The target was a nucleoside-diphosphate kinase from Bacillota. Its site combined a helical surface with neighboring strands that offered hydrophobic side chains to a 73-residue minibinder.

Target sequence: MSSKTFIILKPDALERGLVDQITGRFLKAGFKIEHIHYRVVDYRLIKEHYKEVILREGEGFKDWLKIAFVGKPTIPMILGHDSDDGITIARELIGHYRPDRAKPGTIRHDYGIPVLDQNMPSMNLIHASDSQDAYNKEKNLWFKATLY

Starting binder sequence: MEGAVLLQIVQKGPEIALIFQLPNGRYLIEIGDVKEPRAVEEFEEPYDEEIIERILSRFGLSMSDSRVYRYLR

This is the structural model for those sequences.
């Protein structure tokens, strides 16, 4: 059985020069890169990507998205895995969204920078789809125009 | 890029290159700059390692700047 997942290397990962290190961790975990793009984020894209978080967290999160993402580069990827559990494996590899809570050996623990202000959102290197439905929505949002 | 196969990711400082083999046998080199992210450059060329290295060198890159050479499928 095989599976796919979707990830994004976020602007902080690119700014810190971590693309090879992070990508290498996925390759060592048995992932294959099926699609990859260098994508400069506009507000419409990132607002749609985080629309459910915006509804929950409100206008302050929208303002943070503009500062953290808009006009900045990302690297979205579609990854294949020979198991049926690639979505879960990728999320375990990444670790807890807070680097100070991520287990040793995960990407966020090993490369993440803890945020001292618990009331502010943090950039945490990578996004990964959390379900098959999220994978389908996210790959279409980030890749549809570039796949065709 | 439908059917494109990633061959290499190269990053040095703010410069990032993605190198693909296209289904028509040509090569796509996509270059971005974290410090000037809207200045994305693309080059589509026949396969020729000297051409690829010359393009990369214009942005301060080389094939040797990749830590993971095995992005091939």
């Amino acid at each position: 059985m095989s599976s796919k997942t979707f990830i994004i290397l976020k602007p902080d990962a690119l700014e810190r020069g971590l693309v090879d290190q992070i990508t290498g961790r996925f390759l060592k975990a048995g992932f294959k890169i099926e699609h990859i793009h260098y994508r400069v984020v506009d507000y419409r894209l990132i607002k749609e990507h985080y629309k459910e978080v915006i509804l929950r967290e409100g206008e302050g999160f929208k303002d943070w998205l503009k500062i953290a993402f808009v006009g900045k580069p990302t690297i979205p990827m579609i990854l294949g895995h020979d198991s049926d559990d690639g979505i879960t494996i990728a999320r375990e590899l990444i670790g807890h969204y807070r680097p100070d809570r991520a287990k040793p050996g995960t990407i966020r623990h090993d490369y993440g920078i803890p945020v001292l202000d618990q009331n502010m959102p943090s950039m945490n290197l990578i996004h990964a789809s959390d379900s098959q439905d999220a994978y389908n929505k996210e790959k279409n949002l980030w890749f549809k125009a570039t796949l065709y | 890029m439908e059917g494109a196969v990633l061959l290499q990711i190269v990053q040095k400082g703010p410069e990032i290159a993605l190198i693909f083999q296209l289904p028509n046998g040509r090569y796509l080199i996509e270059i971005g700059d974290v410090k000037e992210p809207r200045a994305v450059e693309e080059f589509e060329e026949p396969y020729d390692e000297e051409i690829i290295e010359r393009i990369l060198s214009r942005f301060g890159l080389s094939m040797s700047d990749s830590r993971v050479y095995r992005y091939l499928r």

Initially, the binder's strands lay against target L14, V19, I33 and I36, a loop reached target P73, and its second helix met target D20, Q21 and L27. All complexes described here were modeled, and the binding outcomes were predicted from them rather than measured. Each mutant was built on and compared with the baseline, the best design up to that point.

## Mutant 1: R67I/V68T

R67I/V68T, in the binder's second helix, was predicted to diminish binding sharply. R67 had formed a backbone hydrogen bond with target D20 and rested against Q21, while V68 had met target L27. The mutant could not be placed reliably, leaving its contacts unknown.

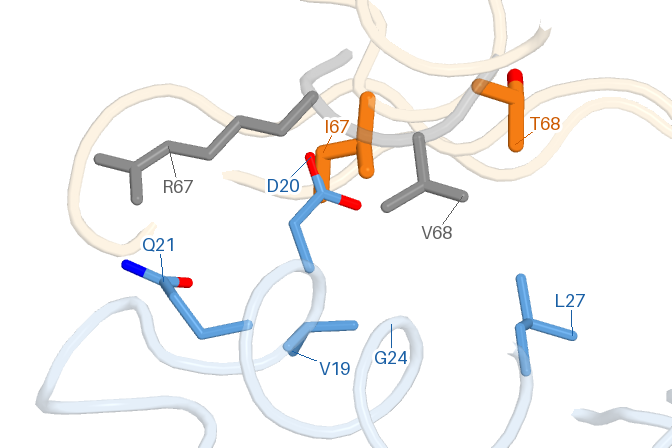
R67I/V68T laid onto the earlier design's pose, with old side chains in gray, new ones in orange and target residues, including D20, Q21 and L27, in blue. Dashes in these pictures mark polar contacts in a single prediction; the text goes by what most predictions agree on, which may be fewer bonds.

## Mutant 2: Q11D/V34I

Predicted affinity fell with Q11D/V34I. In the binder's first strand, Q11 had hydrogen-bonded to the backbone of target L14 and V19, while loop residue V34 had nestled against target L14, E15 and P73. No dependable binding arrangement emerged, and neither substitution could be singled out.

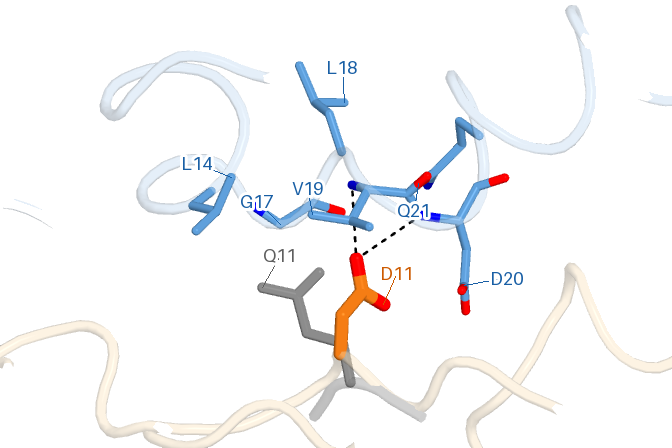
Q11D beside target L14, G17, L18 and V19.

## Mutant 3: R67I

R67I alone was predicted to impair binding severely. The model left it uncertain whether isoleucine retained the contacts with target D20 and Q21. In the starting design, replacing this long, charged side chain with a branched hydrocarbon was therefore costly even without V68T.

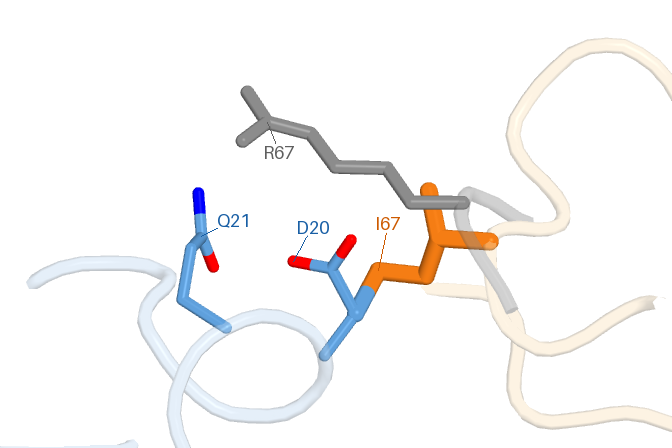
R67I beside target D20 and Q21.

## Mutant 4: G32Y/D33N

G32Y/D33N, in the binder's third strand, was predicted to boost binding and became the baseline. Glycine had only grazed target Y38, whereas tyrosine packed against it. N33 gave up the backbone hydrogen bond that D33 had made there. Elsewhere, binder Q11 gained a backbone hydrogen bond with target D20, and binder I9 and L18 lost contact with target I36. Aromatic packing may have outweighed the losses, although the substitutions were not tested separately.

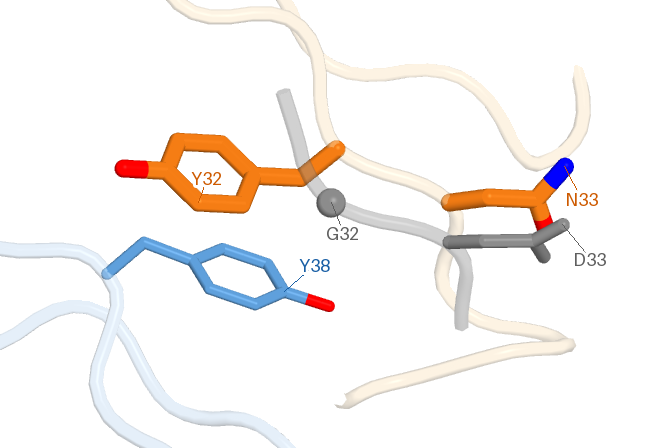
G32Y/D33N beside target Y38.

## Mutant 5: Q11D

With Q11D alone, predicted affinity was far lower. Glutamine had hydrogen-bonded to the backbone of target L14, L18 and V19. Aspartate kept only the V19 bond and also lost the backbone bond with target D20. Shorter and normally charged, aspartate cannot donate hydrogen bonds to backbone carbonyls as glutamine's amide does, which probably made it a poor fit.

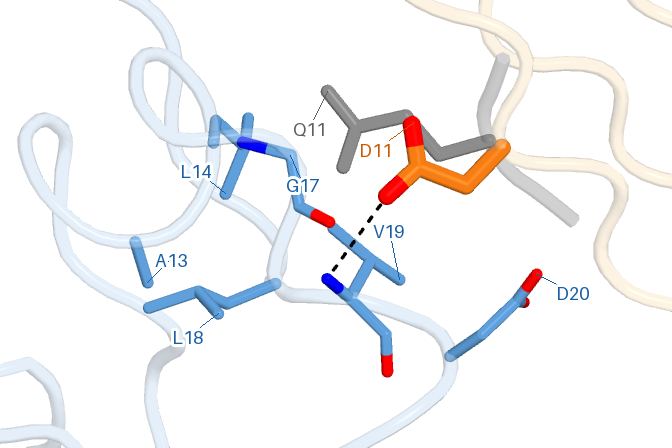
Q11D with target L14, G17, L18, V19 and D20.

## Mutant 6: I16T/N33F

Predicted affinity fell steeply with I16T/N33F. In the second strand, binder I16 had packed against target L14 and I75, but threonine met target Y38 instead. F33, like asparagine, only brushed Y38. The binder shifted, and its V34 lost contact with target L14 and E15. A smaller, polar residue at position 16 may have loosened the hydrophobic fit, though F33 could also have contributed.

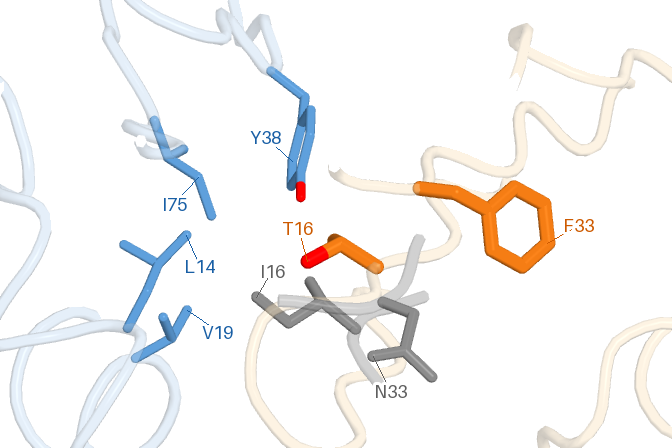
I16T/N33F with target L14, V19, Y38 and I75.

## Mutant 7: Y32W

Y32W was predicted to diminish binding. Tryptophan still lay against target Y38, but binder I9 lost contact with target V19, and binder I16 with target I75, while other contacts formed. The larger ring may have disturbed the seating of the neighboring strands.

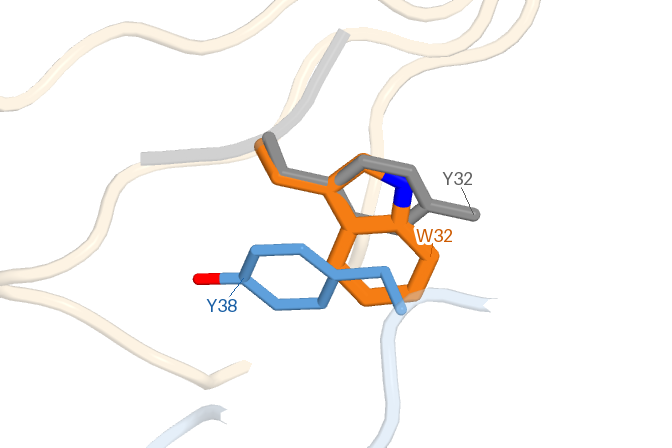
Y32W beside target Y38.

## Mutant 8: I9V/E15I

Predicted affinity rose with I9V/E15I, and both substitutions were carried forward. In the first strand, I9 had contacted target V19 and I75, whereas the smaller valine met target D20. Binder position 15, in the second strand, had no consistent target contact before or after. Binder R67 gained packing against target D20 and Q21, and V68 against target T23, suggesting that the pair let the helix settle more closely.

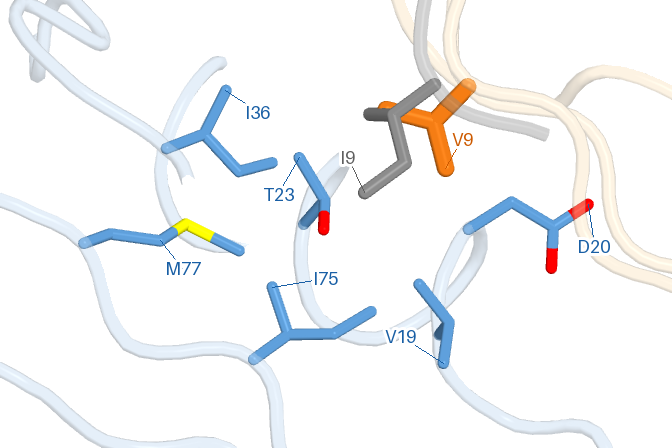
I9V with target V19, D20, T23 and I75.

## Mutant 9: P37L/R67Y

P37L/R67Y was predicted to impair binding. Loop residue P37 had made a backbone hydrogen bond with target Y38 and packed against P73, while leucine merely skimmed target V40 and G71. Binder R38 also lost contact with target V40. Y67 added a backbone bond with target D20 and contact with G24, so losing proline's rigid loop geometry seemed the likelier cause.

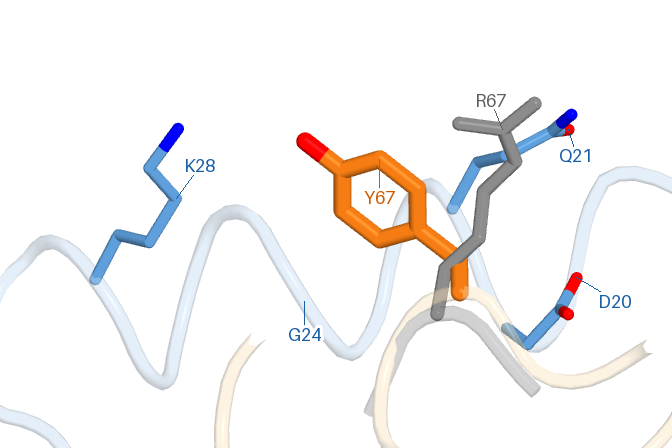
R67Y with target D20, Q21, G24 and K28.

## Mutant 10: V34I/K35R

V34I/K35R left predicted affinity essentially unchanged, and the baseline stood. Isoleucine met the same target residues as valine: L14, E15 and P73. Next to it in the loop, arginine just reached target E15, where lysine had made no lasting contact. The extra bulk apparently added little.

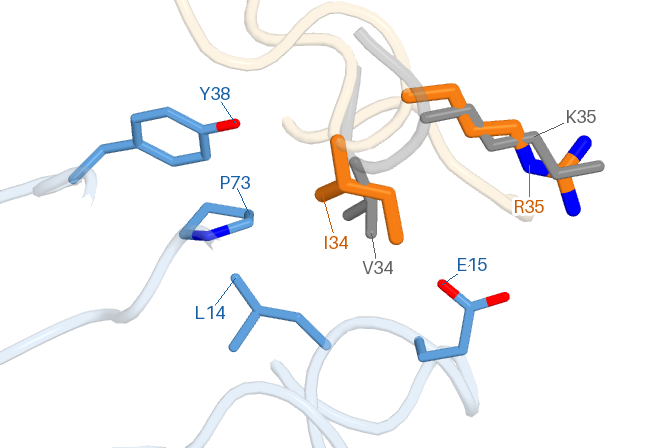
V34I/K35R with target L14, E15, Y38 and P73.

## Mutant 11: E2D/V9A

Predicted affinity was lower for E2D/V9A. Neither acid at loop position 2 engaged the target consistently. Valine had packed against target D20, but alanine scarcely reached it or V19, and binder R67 lost its packing on D20 too. Alanine may have been too small, although its effect was not isolated.

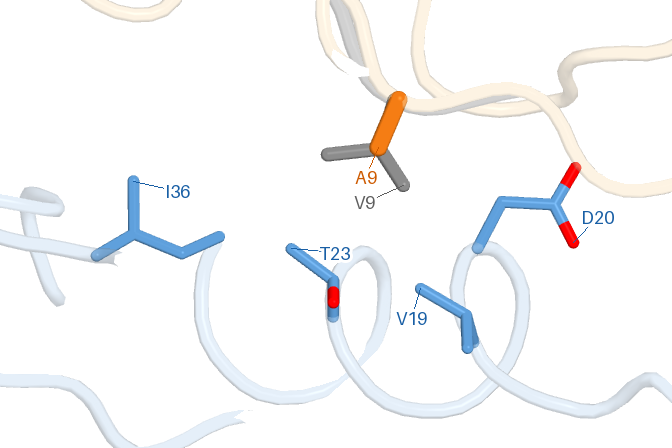
V9A with target V19, D20, T23 and I36.

## Mutant 12: V68T

V68T made little difference to predicted affinity and was not kept. Threonine, similar in shape to valine, preserved the packing against target T23 and L27. At target D20, packing gave way to a backbone hydrogen bond, apparently an even exchange.

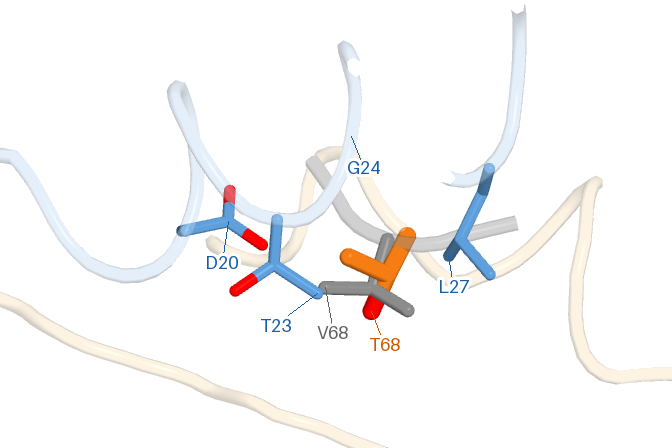
V68T with target D20, T23, G24 and L27.

## Mutant 13: Q11S/L18Y

Q11S/L18Y was predicted to diminish binding greatly. Binder Q11 had bonded to the target backbone, and binder L18, in the second strand, had touched target I36. The mutant's placement was too uncertain to assign contacts. Serine may have lacked glutamine's reach, or tyrosine may have crowded the interface.

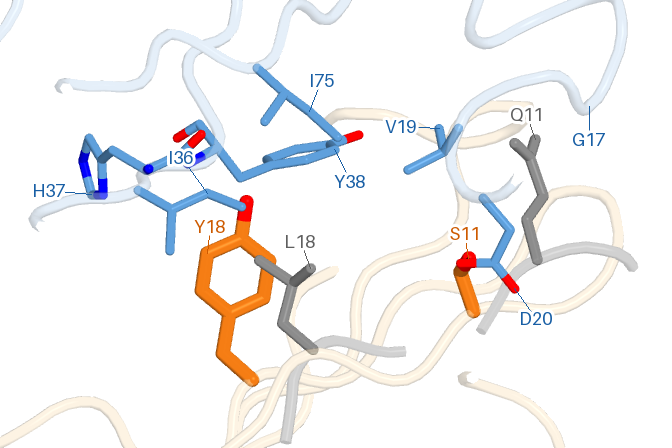
Q11S/L18Y with target G17, V19, I36 and Y38.

## Mutant 14: R67I/V68T

On the current baseline, R67I/V68T left predicted affinity about level and was not adopted. I67 kept arginine's packing against target D20 and Q21, T68 kept valine's against target T23 and L27, and both formed hydrogen bonds with D20. The same pair had been very damaging in the starting design, so the intervening substitutions had probably made the binder less dependent on arginine.

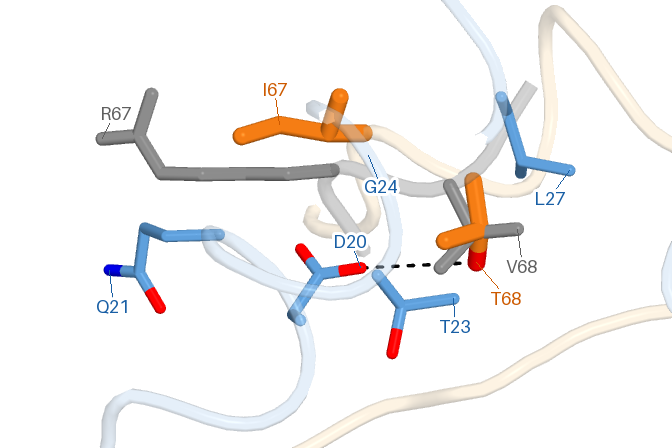
R67I/V68T with target D20, Q21, T23 and L27.

## Mutant 15: Q8A

Q8A, in the first strand, was predicted to improve binding and joined the baseline. Neither glutamine nor alanine made sustained contact with the target, so the effect was presumably indirect. Binder I16 regained target I75, R67 reached target G24, and Y71 hydrogen-bonded to the backbone of target L27. Meanwhile, binder V9 and V68 lost their packing against target D20 and T23, respectively.

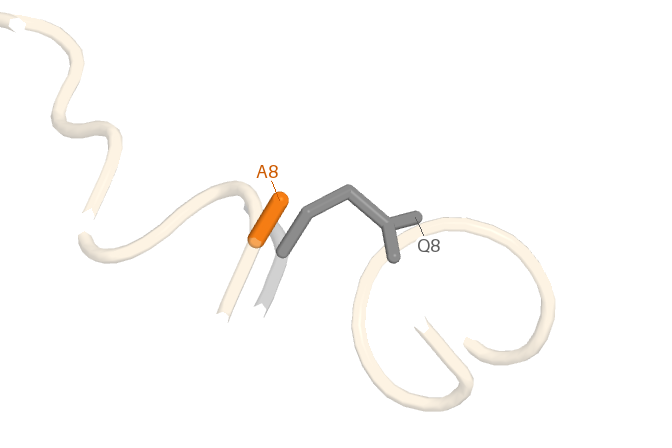
Q8A, with no target residue near enough to be drawn.

## Mutant 16: Q11Y/P37H

Predicted affinity was much lower with Q11Y/P37H. The pair replaced both the glutamine that bonded to the target backbone and the proline that met target Y38, V40 and P73. The model gave no trustworthy placement. Either aromatic ring may have fitted poorly, but their effects could not be separated.

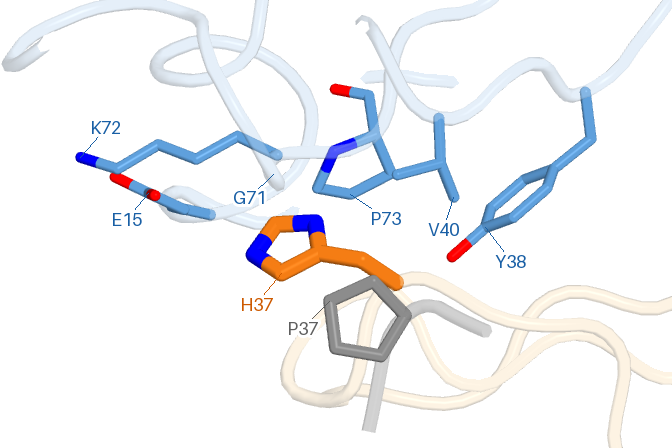
P37H laid onto the earlier design's pose, with target Y38, V40, G71 and P73.

## Mutant 17: V34F/Y71F

With V34F/Y71F, predicted affinity fell. F34 retained valine's contacts with target L14, E15 and P73. In the second helix, F71 still touched target L27 but lacked the hydroxyl to bond with its backbone. Binder Q11 also lost its bond to target L18, and P37 its contacts with target Y38 and V40. Crowding in the loop, the missing hydroxyl or both could have been responsible.

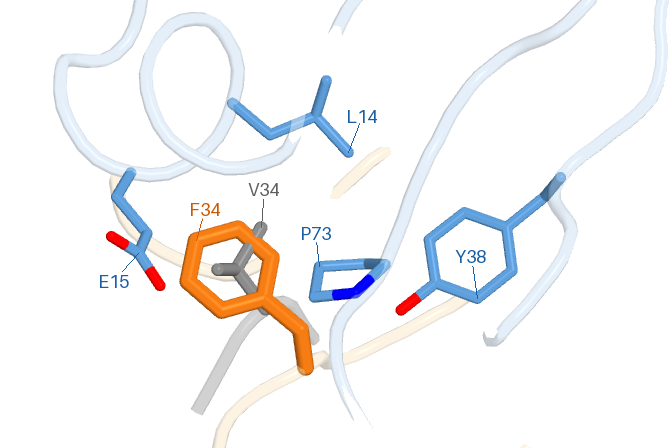
V34F with target L14, E15, Y38 and P73.

## Mutant 18: V34I/R67I

V34I/R67I was predicted to bind about as well as the baseline and was not retained. I34 preserved valine's contacts. I67 kept the backbone bond with target D20 and packing against D20 and Q21, but lost arginine's salt bridge to D20 and contact with G24. New packing by binder V9 and L18 may have compensated.

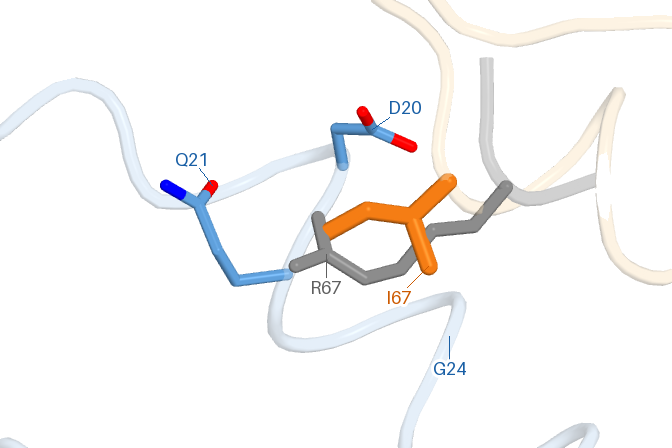
R67I with target D20, Q21 and G24.

## What the predictions favored

The best design was mutant 15, carrying Q8A/I9V/E15I/G32Y/D33N. Its predicted affinity was far higher than the starting design's, and its interface was modeled with confidence.

Final binder sequence: MEGAVLLAVVQKGPIIALIFQLPNGRYLIEIYNVKEPRAVEEFEEPYDEEIIERILSRFGLSMSDSRVYRYLR

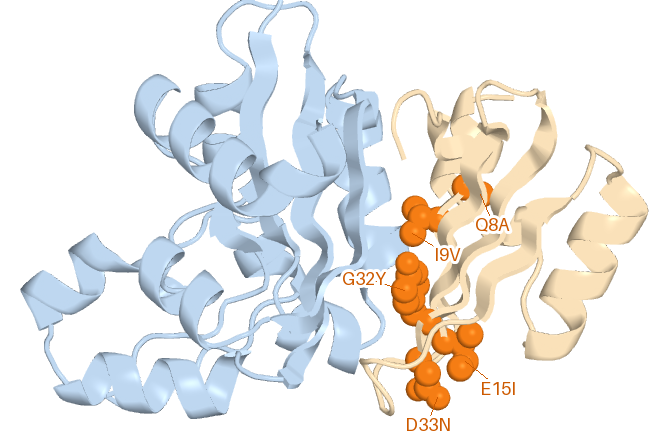
The final complex, with the target in pale blue, the binder in pale orange and side chains that differ from the start as orange spheres.

The predictions favored glutamine at binder position 11, bonding to the backbone of target L14, L18 and V19. Hydrophobic packing supported it: binder L6 and F20 on target I36, I16 on target L14 and I75, and valine or isoleucine at position 34 on target L14 and P73. Tyrosine at position 32 suited target Y38 better than tryptophan did. Alanine was preferred to glutamine at position 8, away from direct contact. Paired substitutions also pointed, less conclusively, to binder V9, P37 and Y71.

Binder positions 67 and 68, facing target D20 through L27, tolerated isoleucine and threonine, although R67I was accepted only after the strands had changed. The predictions argued most consistently against replacing Q11, and more tentatively against a small polar residue at position 16, alanine at 9, an aromatic ring at 34, or loss of the loop proline.